The target is a DUF2007 domain-containing protein from Bacteroidota: MKTVARCSTHFQADVIKGNLENEGFHPVVFDNSMNSFLPVNTTNGKNLIDVRVPDQEYEAALAYLDTKKNQPD

We start from this 90-residue minibinder: SSREFARSVFPSFVRFVRNDPEIKSMLSPGEINEFVRVLEETYREMEGASPEEIFEGMWKRNKKRFSSKVVNVANLRLLIIMDRKAAAAN

Structure prediction before any mutation:
């Protein structure tokens, strides 16, 4: 599993996960906020929730999200 | 400020919802008008709340009225617009 997005809330992670699922990917949400070996406050407690995909989906899922990030307003 | 950030993000988001081809393929014009009306009402009712709180409020209201696919498409766009505005401010 590899991380394609880091989020500050479960709501944000669920939105990204739902969009990836709609495209046929198999994302999972991984909450690092209770993991003692990660620095919980290095970003003021932000970006602790990962959206991860299977390794074989990683490049395609990143490309999809990057395409969305590059859409004009 | 959070309030100025929300004001700069919200018009871009409404424009996206009204014009996006993917949303238009899933919703009629009347349904798009209703989606936008809910967004505008939520934004006004939550004036002074953080951008994250306003965003979650919009999501909870529209999730009850529209398909998860439509709501997910719109909400991903909102996240991206918020990230862009934050990066532009430094």

The site spans two helical stretches of the target, Phe11 to Asn22 and Tyr64 to Asn70, along with loop residues Thr9 and Gln71 to Asp73. The binder faces it mainly with its fourth and fifth helices. All the structures and binding outcomes here are computed, and none is measured. Each variant is compared with the parent sequence, meaning the best design so far.

We begin with L79H in the binder's fifth helix, which is predicted to weaken binding sharply. Leu79 rests against the target's Gln12, Val15 and Ile16, and with histidine no reliable pose emerges. A polar ring probably suits this largely greasy patch poorly.

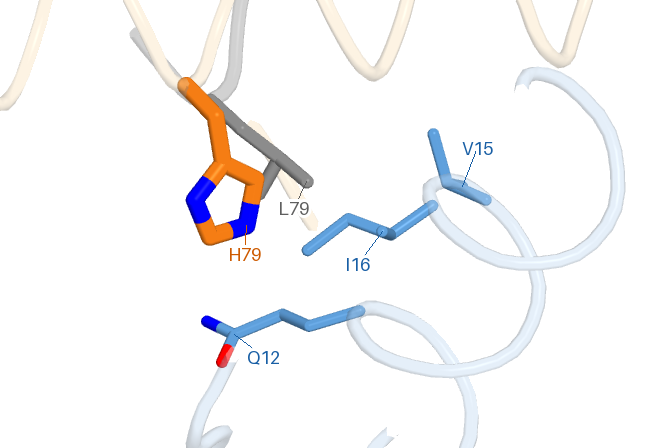
L79H, laid onto the earlier pose near Gln12, Val15 and Ile16, with the old side chain gray, the new one orange and target residues blue. Here and below, any dashes link polar atoms that lie close in one sampled model; a bond that most other predictions lack is treated as absent in the text.

If L76N and R84W are introduced, the predicted verdict is severe impairment. In the parent, Leu76 lies against target Asn19 and Lys68, while Arg84 pairs with target Asp73 and hydrogen-bonds to the backbone of Lys69 and Gln71. The variant has no dependable pose, and either replacement could be responsible.

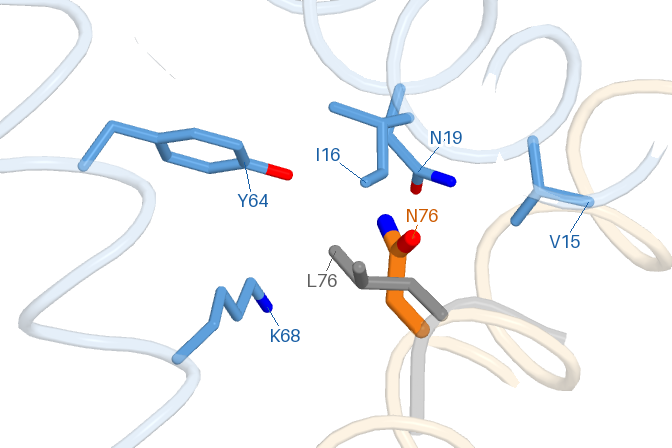
L76N, superposed on the earlier pose, with target Val15, Ile16, Asn19, Tyr64 and Lys68.

The N75S and I80E variant is expected to lose much of its affinity. Asn75 normally meets target Val15, and Ile80 leans on target Lys68 and Lys69. Again the placement is uncertain. Glutamate might seem a natural partner for lysines, but their hydrocarbon stems may be what counts here.

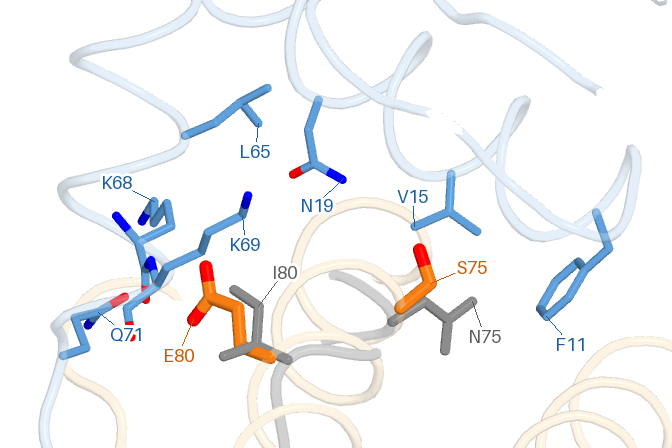
N75S and I80E, laid onto the earlier pose, with target residues including Val15, Lys68 and Lys69.

V73H, also in the fifth helix, is predicted to strengthen binding. Valine only grazes target Asn19, and histidine grazes both Asn19 and Lys68. Such faint contacts hardly explain the gain, but His73 joins the parent sequence.

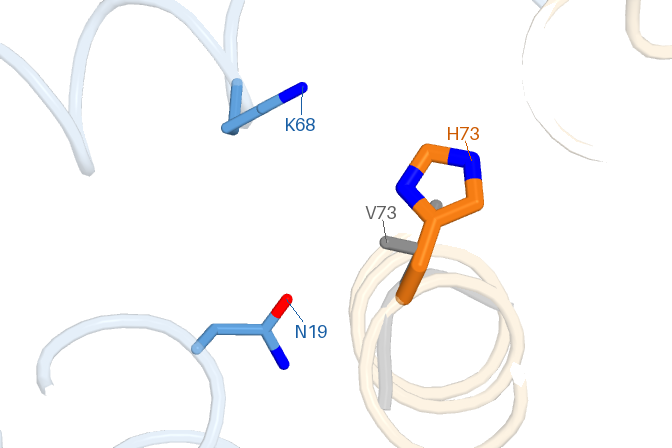
V73H beside target Asn19 and Lys68.

With R77K, the computed verdict is a large impairment. Lysine keeps the salt bridge to target Asp73 but loses arginine's hydrogen bond to the Gln71 backbone. Positive charge alone seems insufficient, perhaps because arginine's broad guanidinium group can serve several partners at once.

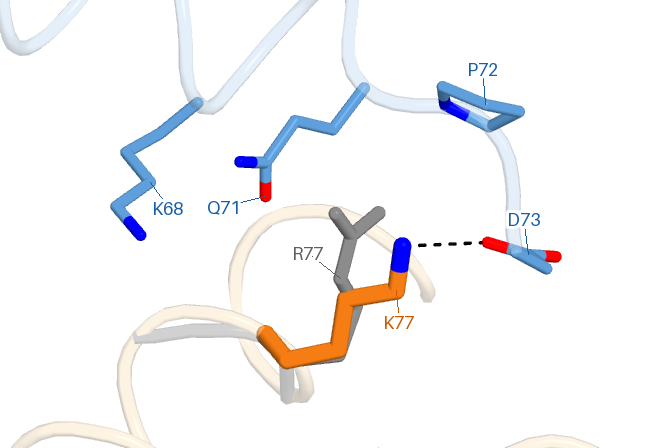
R77K with target Lys68, Gln71, Pro72 and Asp73.

The L78M and I80M variant is expected to lose a great deal of affinity. Met78 gives up leucine's light touch on target Phe11, while Met80 still lies along Lys68 and Lys69. Elsewhere, the binder's Leu76 picks up target Tyr64, and its Leu79 slips off Val15. The helix may sit differently, though we cannot say which methionine would cause that.

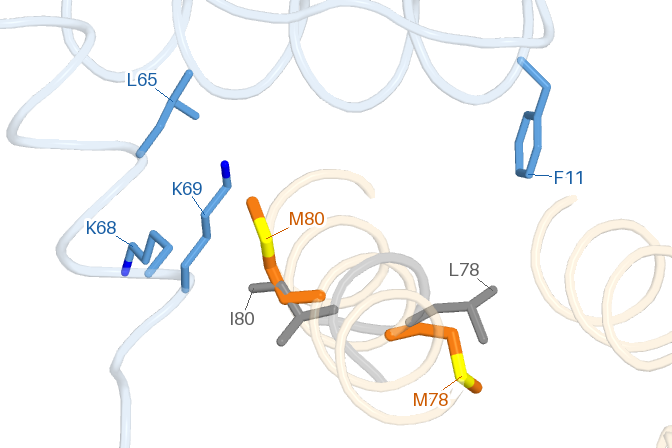
L78M and I80M with target Phe11, Leu65, Lys68 and Lys69.

Together, H73F and L79M leave predicted binding about as it is. Phe73 brushes the same target residues as histidine, and Met79 preserves the packing on Gln12, Val15 and Ile16. The binder's Lys69 also meets target Asn22. A flexible nonpolar chain appears acceptable at 79, but the parent stays unchanged.

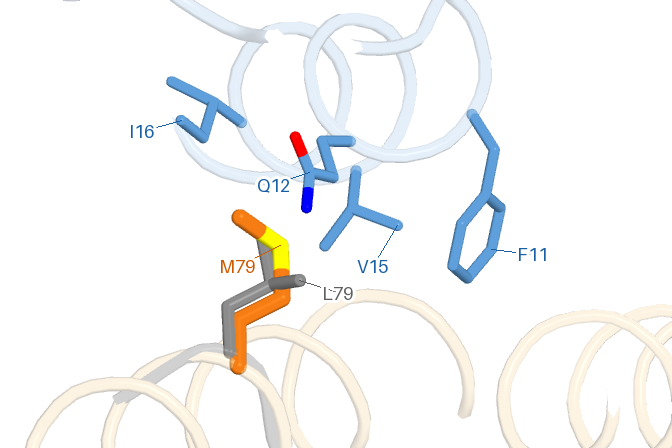
L79M against target Phe11, Gln12, Val15 and Ile16.

If W59Y and D83E are introduced, the modelled verdict is a large improvement. In the fourth helix, Tyr59 keeps tryptophan's packing on target Phe11 and Val15 but drops that on Asp14. Neither acid at 83 makes a lasting target contact. Meanwhile, the binder's Glu52 and Leu79 close onto Phe11, and its Lys69 onto Asn22. The smaller ring may allow a snugger fit, although the replacements are not tested separately. Both are carried forward.

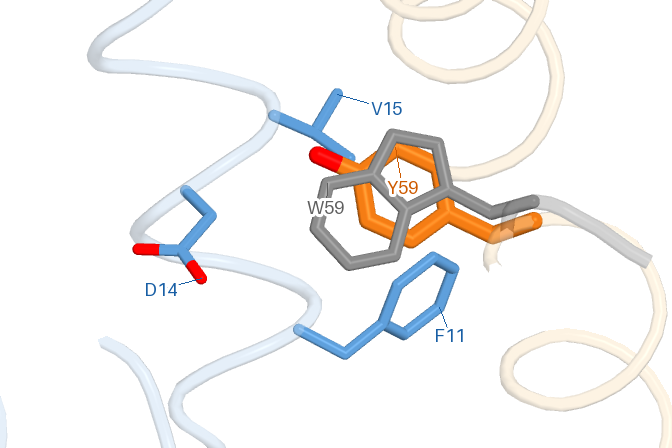
W59Y with target Phe11, Asp14 and Val15.

The E56K variant, a charge reversal in the fourth helix, is predicted to lose affinity heavily. Lysine touches target Phe11 just as glutamate does, but its neighbors suffer: Glu52 loses Phe11 and a hydrogen bond to Gln12, and Tyr59 loses Val15. The binder's His73 gains a backbone hydrogen bond to Asn19. Glu56 may therefore help keep the surrounding residues in position.

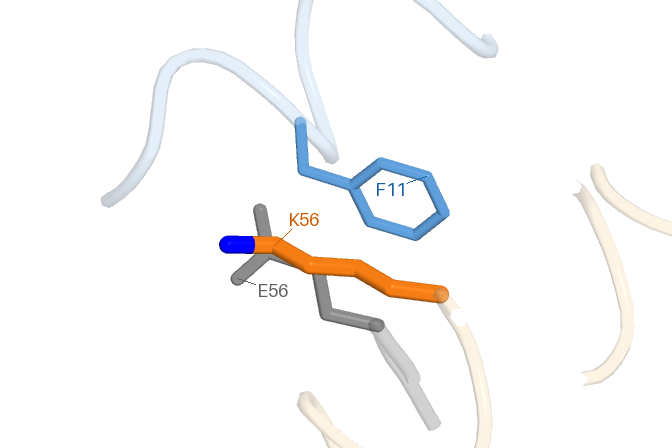
E56K beside target Phe11.

N72L with N75F, in the fifth helix, is computed to strengthen binding. Leu72 retains the contact with target Gly18 and the backbone hydrogen bond to Asn19, and adds Val15. Phe75 extends from Val15 to Phe11. The binder's Tyr59 now hydrogen-bonds to target Asp14 and its Lys63 forms a salt bridge there, while its Lys69 eases off Asn22. Covering nonpolar surface with nonpolar side chains plausibly helps, and the pair enters the parent sequence.

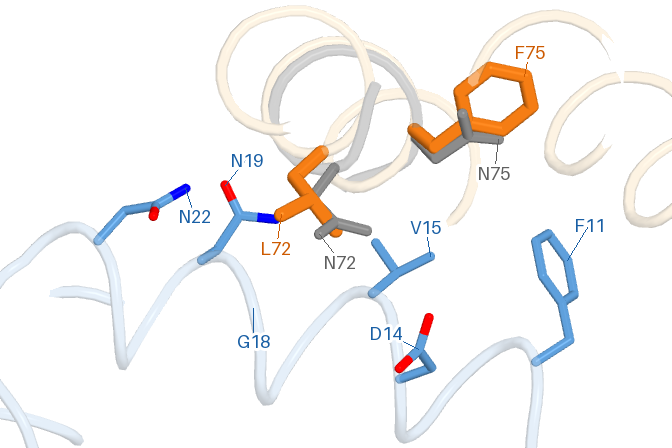
N72L and N75F with target Phe11, Asp14, Val15, Gly18, Asn19 and Asn22.

For L72M with R84D, the predicted verdict is impairment. Met72 keeps leucine's contacts and also packs on target Asn19. Asp84, however, abandons arginine's links to target Lys69, Gln71 and Asp73, and the binder's Arg77 loses its Gln71 hydrogen bond. The losses near the loop are the likelier cause, despite a new hydrogen bond from binder Ser68 to target Asn22.

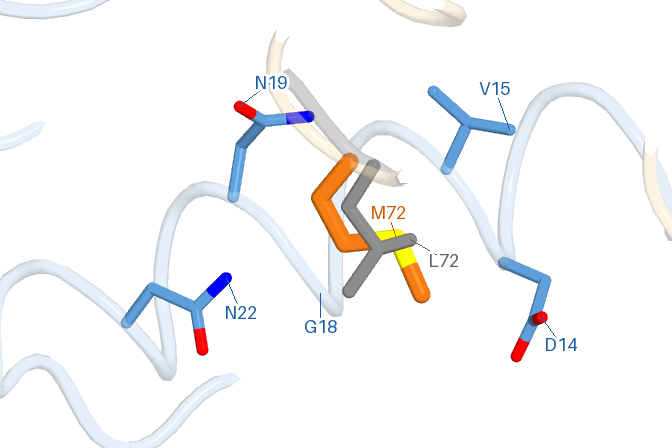
L72M with target Asp14, Val15, Gly18, Asn19 and Asn22.

The L76Q and I80Q variant is expected to lose substantial affinity. Gln76 hydrogen-bonds to target Asn19 but no longer packs on Lys68. Gln80 stays against Lys68 and Lys69 and bonds to the Lys68 backbone. New hydrogen bonds need not be a profit, since these amides must give up water to take the place of nonpolar side chains.

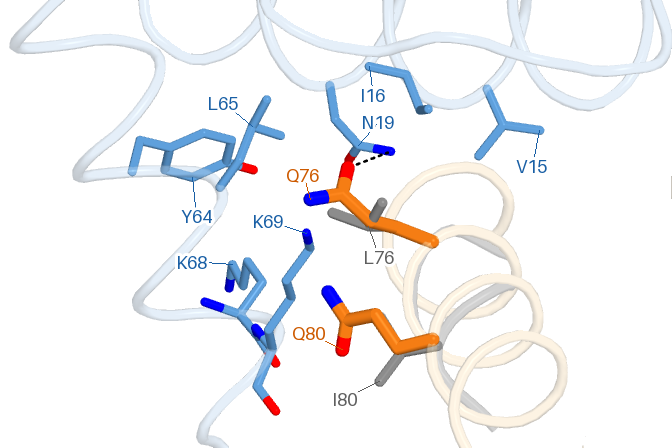
L76Q and I80Q among target residues including Asn19, Lys68 and Lys69.

E83F with R84H is predicted to weaken binding greatly. Glu83 only skims target Lys69, whereas Arg84 ties into the target's backbone and Asp73. Histidine is shorter and mostly uncharged, so it is the more obvious suspect, but with paired replacements and no trustworthy pose, that remains an inference.

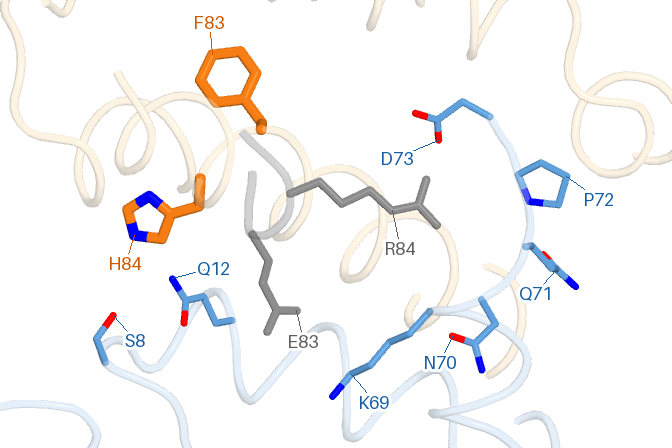
E83F and R84H, superposed on the earlier pose, with target residues including Lys69, Gln71 and Asp73.

If F55W and L76Y are introduced, the model's verdict is impairment. Trp55 stays on target Phe11. Tyr76 keeps Lys68 but trades Asn19 for Ile16 and Leu65, hydrogen-bonding to the Leu65 backbone. The binder's His73 and Glu83 gain polar links to the target's lysines, yet Glu52 loses Phe11 and Gln12, and Lys63 loses Asp14. The added bulk may favor one side of the site at the other's expense.

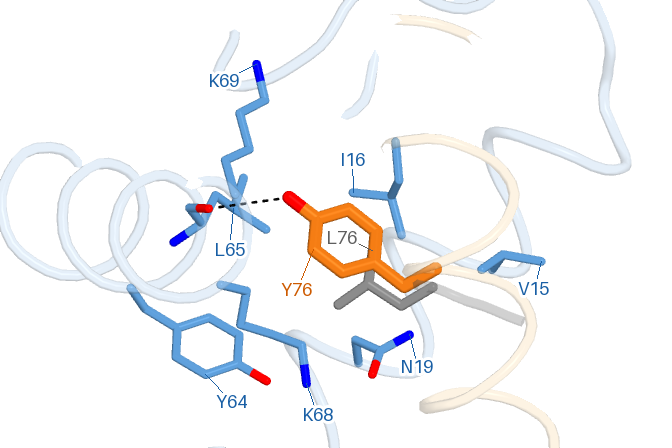
L76Y among target residues including Ile16, Asn19, Leu65 and Lys68.

The R77E variant is expected to lose affinity. Arginine's salt bridge and its hydrogen bonds to the backbone of target Lys68 and Gln71 disappear, leaving a negative charge near Asp73. The binder's Glu83 does gain a salt bridge to target Lys69. The predicted loss is milder than with lysine, albeit from a different parent, so charge alone is unlikely to explain this position.

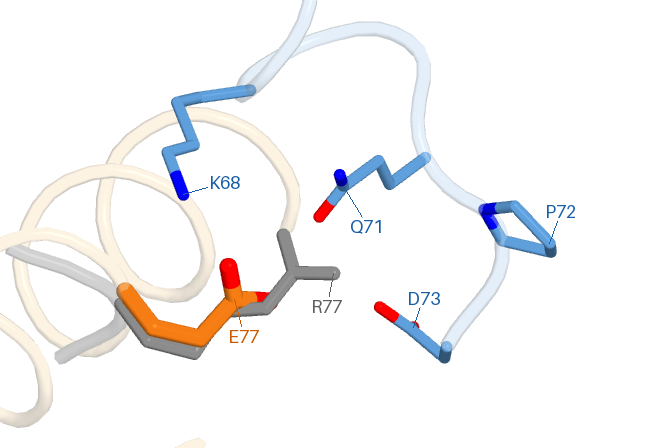
R77E with target Lys68, Gln71, Pro72 and Asp73.

K69L with R84K in the binder is computed to weaken binding severely. The binder's Lys69 has only a glancing contact with target Asn22, while Arg84 is well connected at the loop. No convincing pose remains. Keeping the charge at 84 does not rescue this pair, though Leu69 may share the blame.

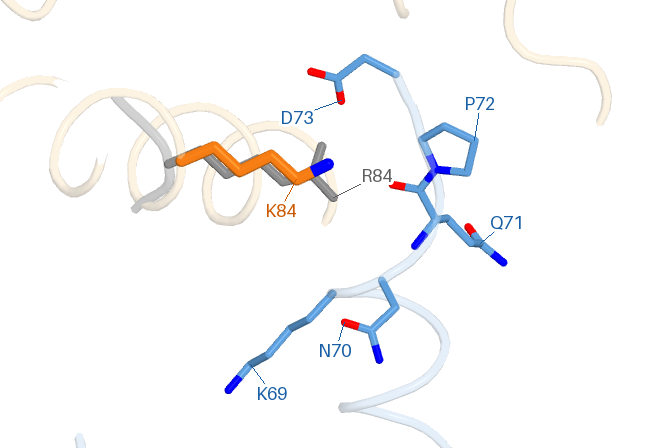
R84K, laid onto the earlier pose, with target Lys69, Asn70, Gln71, Pro72 and Asp73.

With L72M and L79H, the predicted verdict is impairment. Met72 reproduces leucine's contacts. His79 holds target Gln12 and Ile16 but lets go of Phe11 and Val15, and the binder's Glu52 detaches from Thr9, Phe11 and Gln12. This echoes the earlier result for L79H alone, although Met72 has not been cleared by a variant of its own.

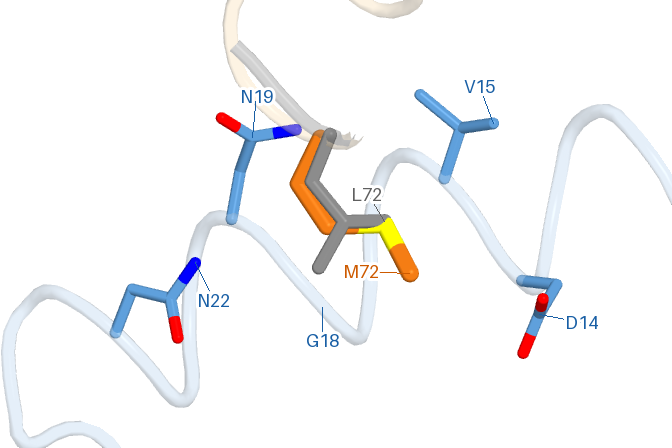
L72M beside target Asp14, Val15, Gly18, Asn19 and Asn22.

The best design overall carries W59Y, N72L, V73H, N75F and D83E. It is predicted to bind far better than the starting design, with a confidently modelled interface: SSREFARSVFPSFVRFVRNDPEIKSMLSPGEINEFVRVLEETYREMEGASPEEIFEGMYKRNKKRFSSKVVLHAFLRLLIIMERKAAAAN

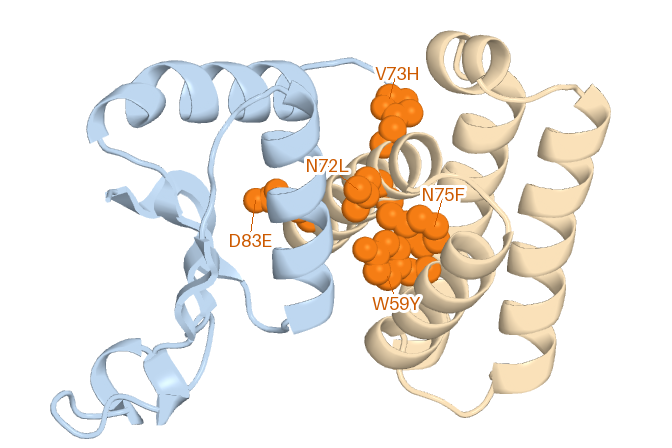
The whole final complex, with the target pale blue, the binder pale orange and side chains that differ from the start as orange spheres.

So what does this target want? The predictions favor a nonpolar cover over its Phe11 and Val15, supplied by the binder's Phe55, Tyr59, Leu72, Phe75 and Leu79, with methionine apparently tolerated at 79. Around that cover, they favor polar partners: Glu52 for target Thr9 and Gln12, and the Tyr59 hydroxyl and Lys63 for target Asp14. Glu56 beside Phe11 is worth keeping, as is His73, whose predicted benefit remains unexplained.

Toward the target's Lys68 and Lys69, the predictions favor branched aliphatic side chains, Leu76 and Ile80. At the loop, they favor arginine at both 77 and 84, each engaging Asp73 and backbone carbonyls. The evidence for 76, 80 and 84 comes only from paired replacements, so it is less direct.

They argue against histidine at 79, lysine at 56, polar groups or extra bulk at 76 and 80, and any of the tested substitutes for those two arginines, even one with the same charge.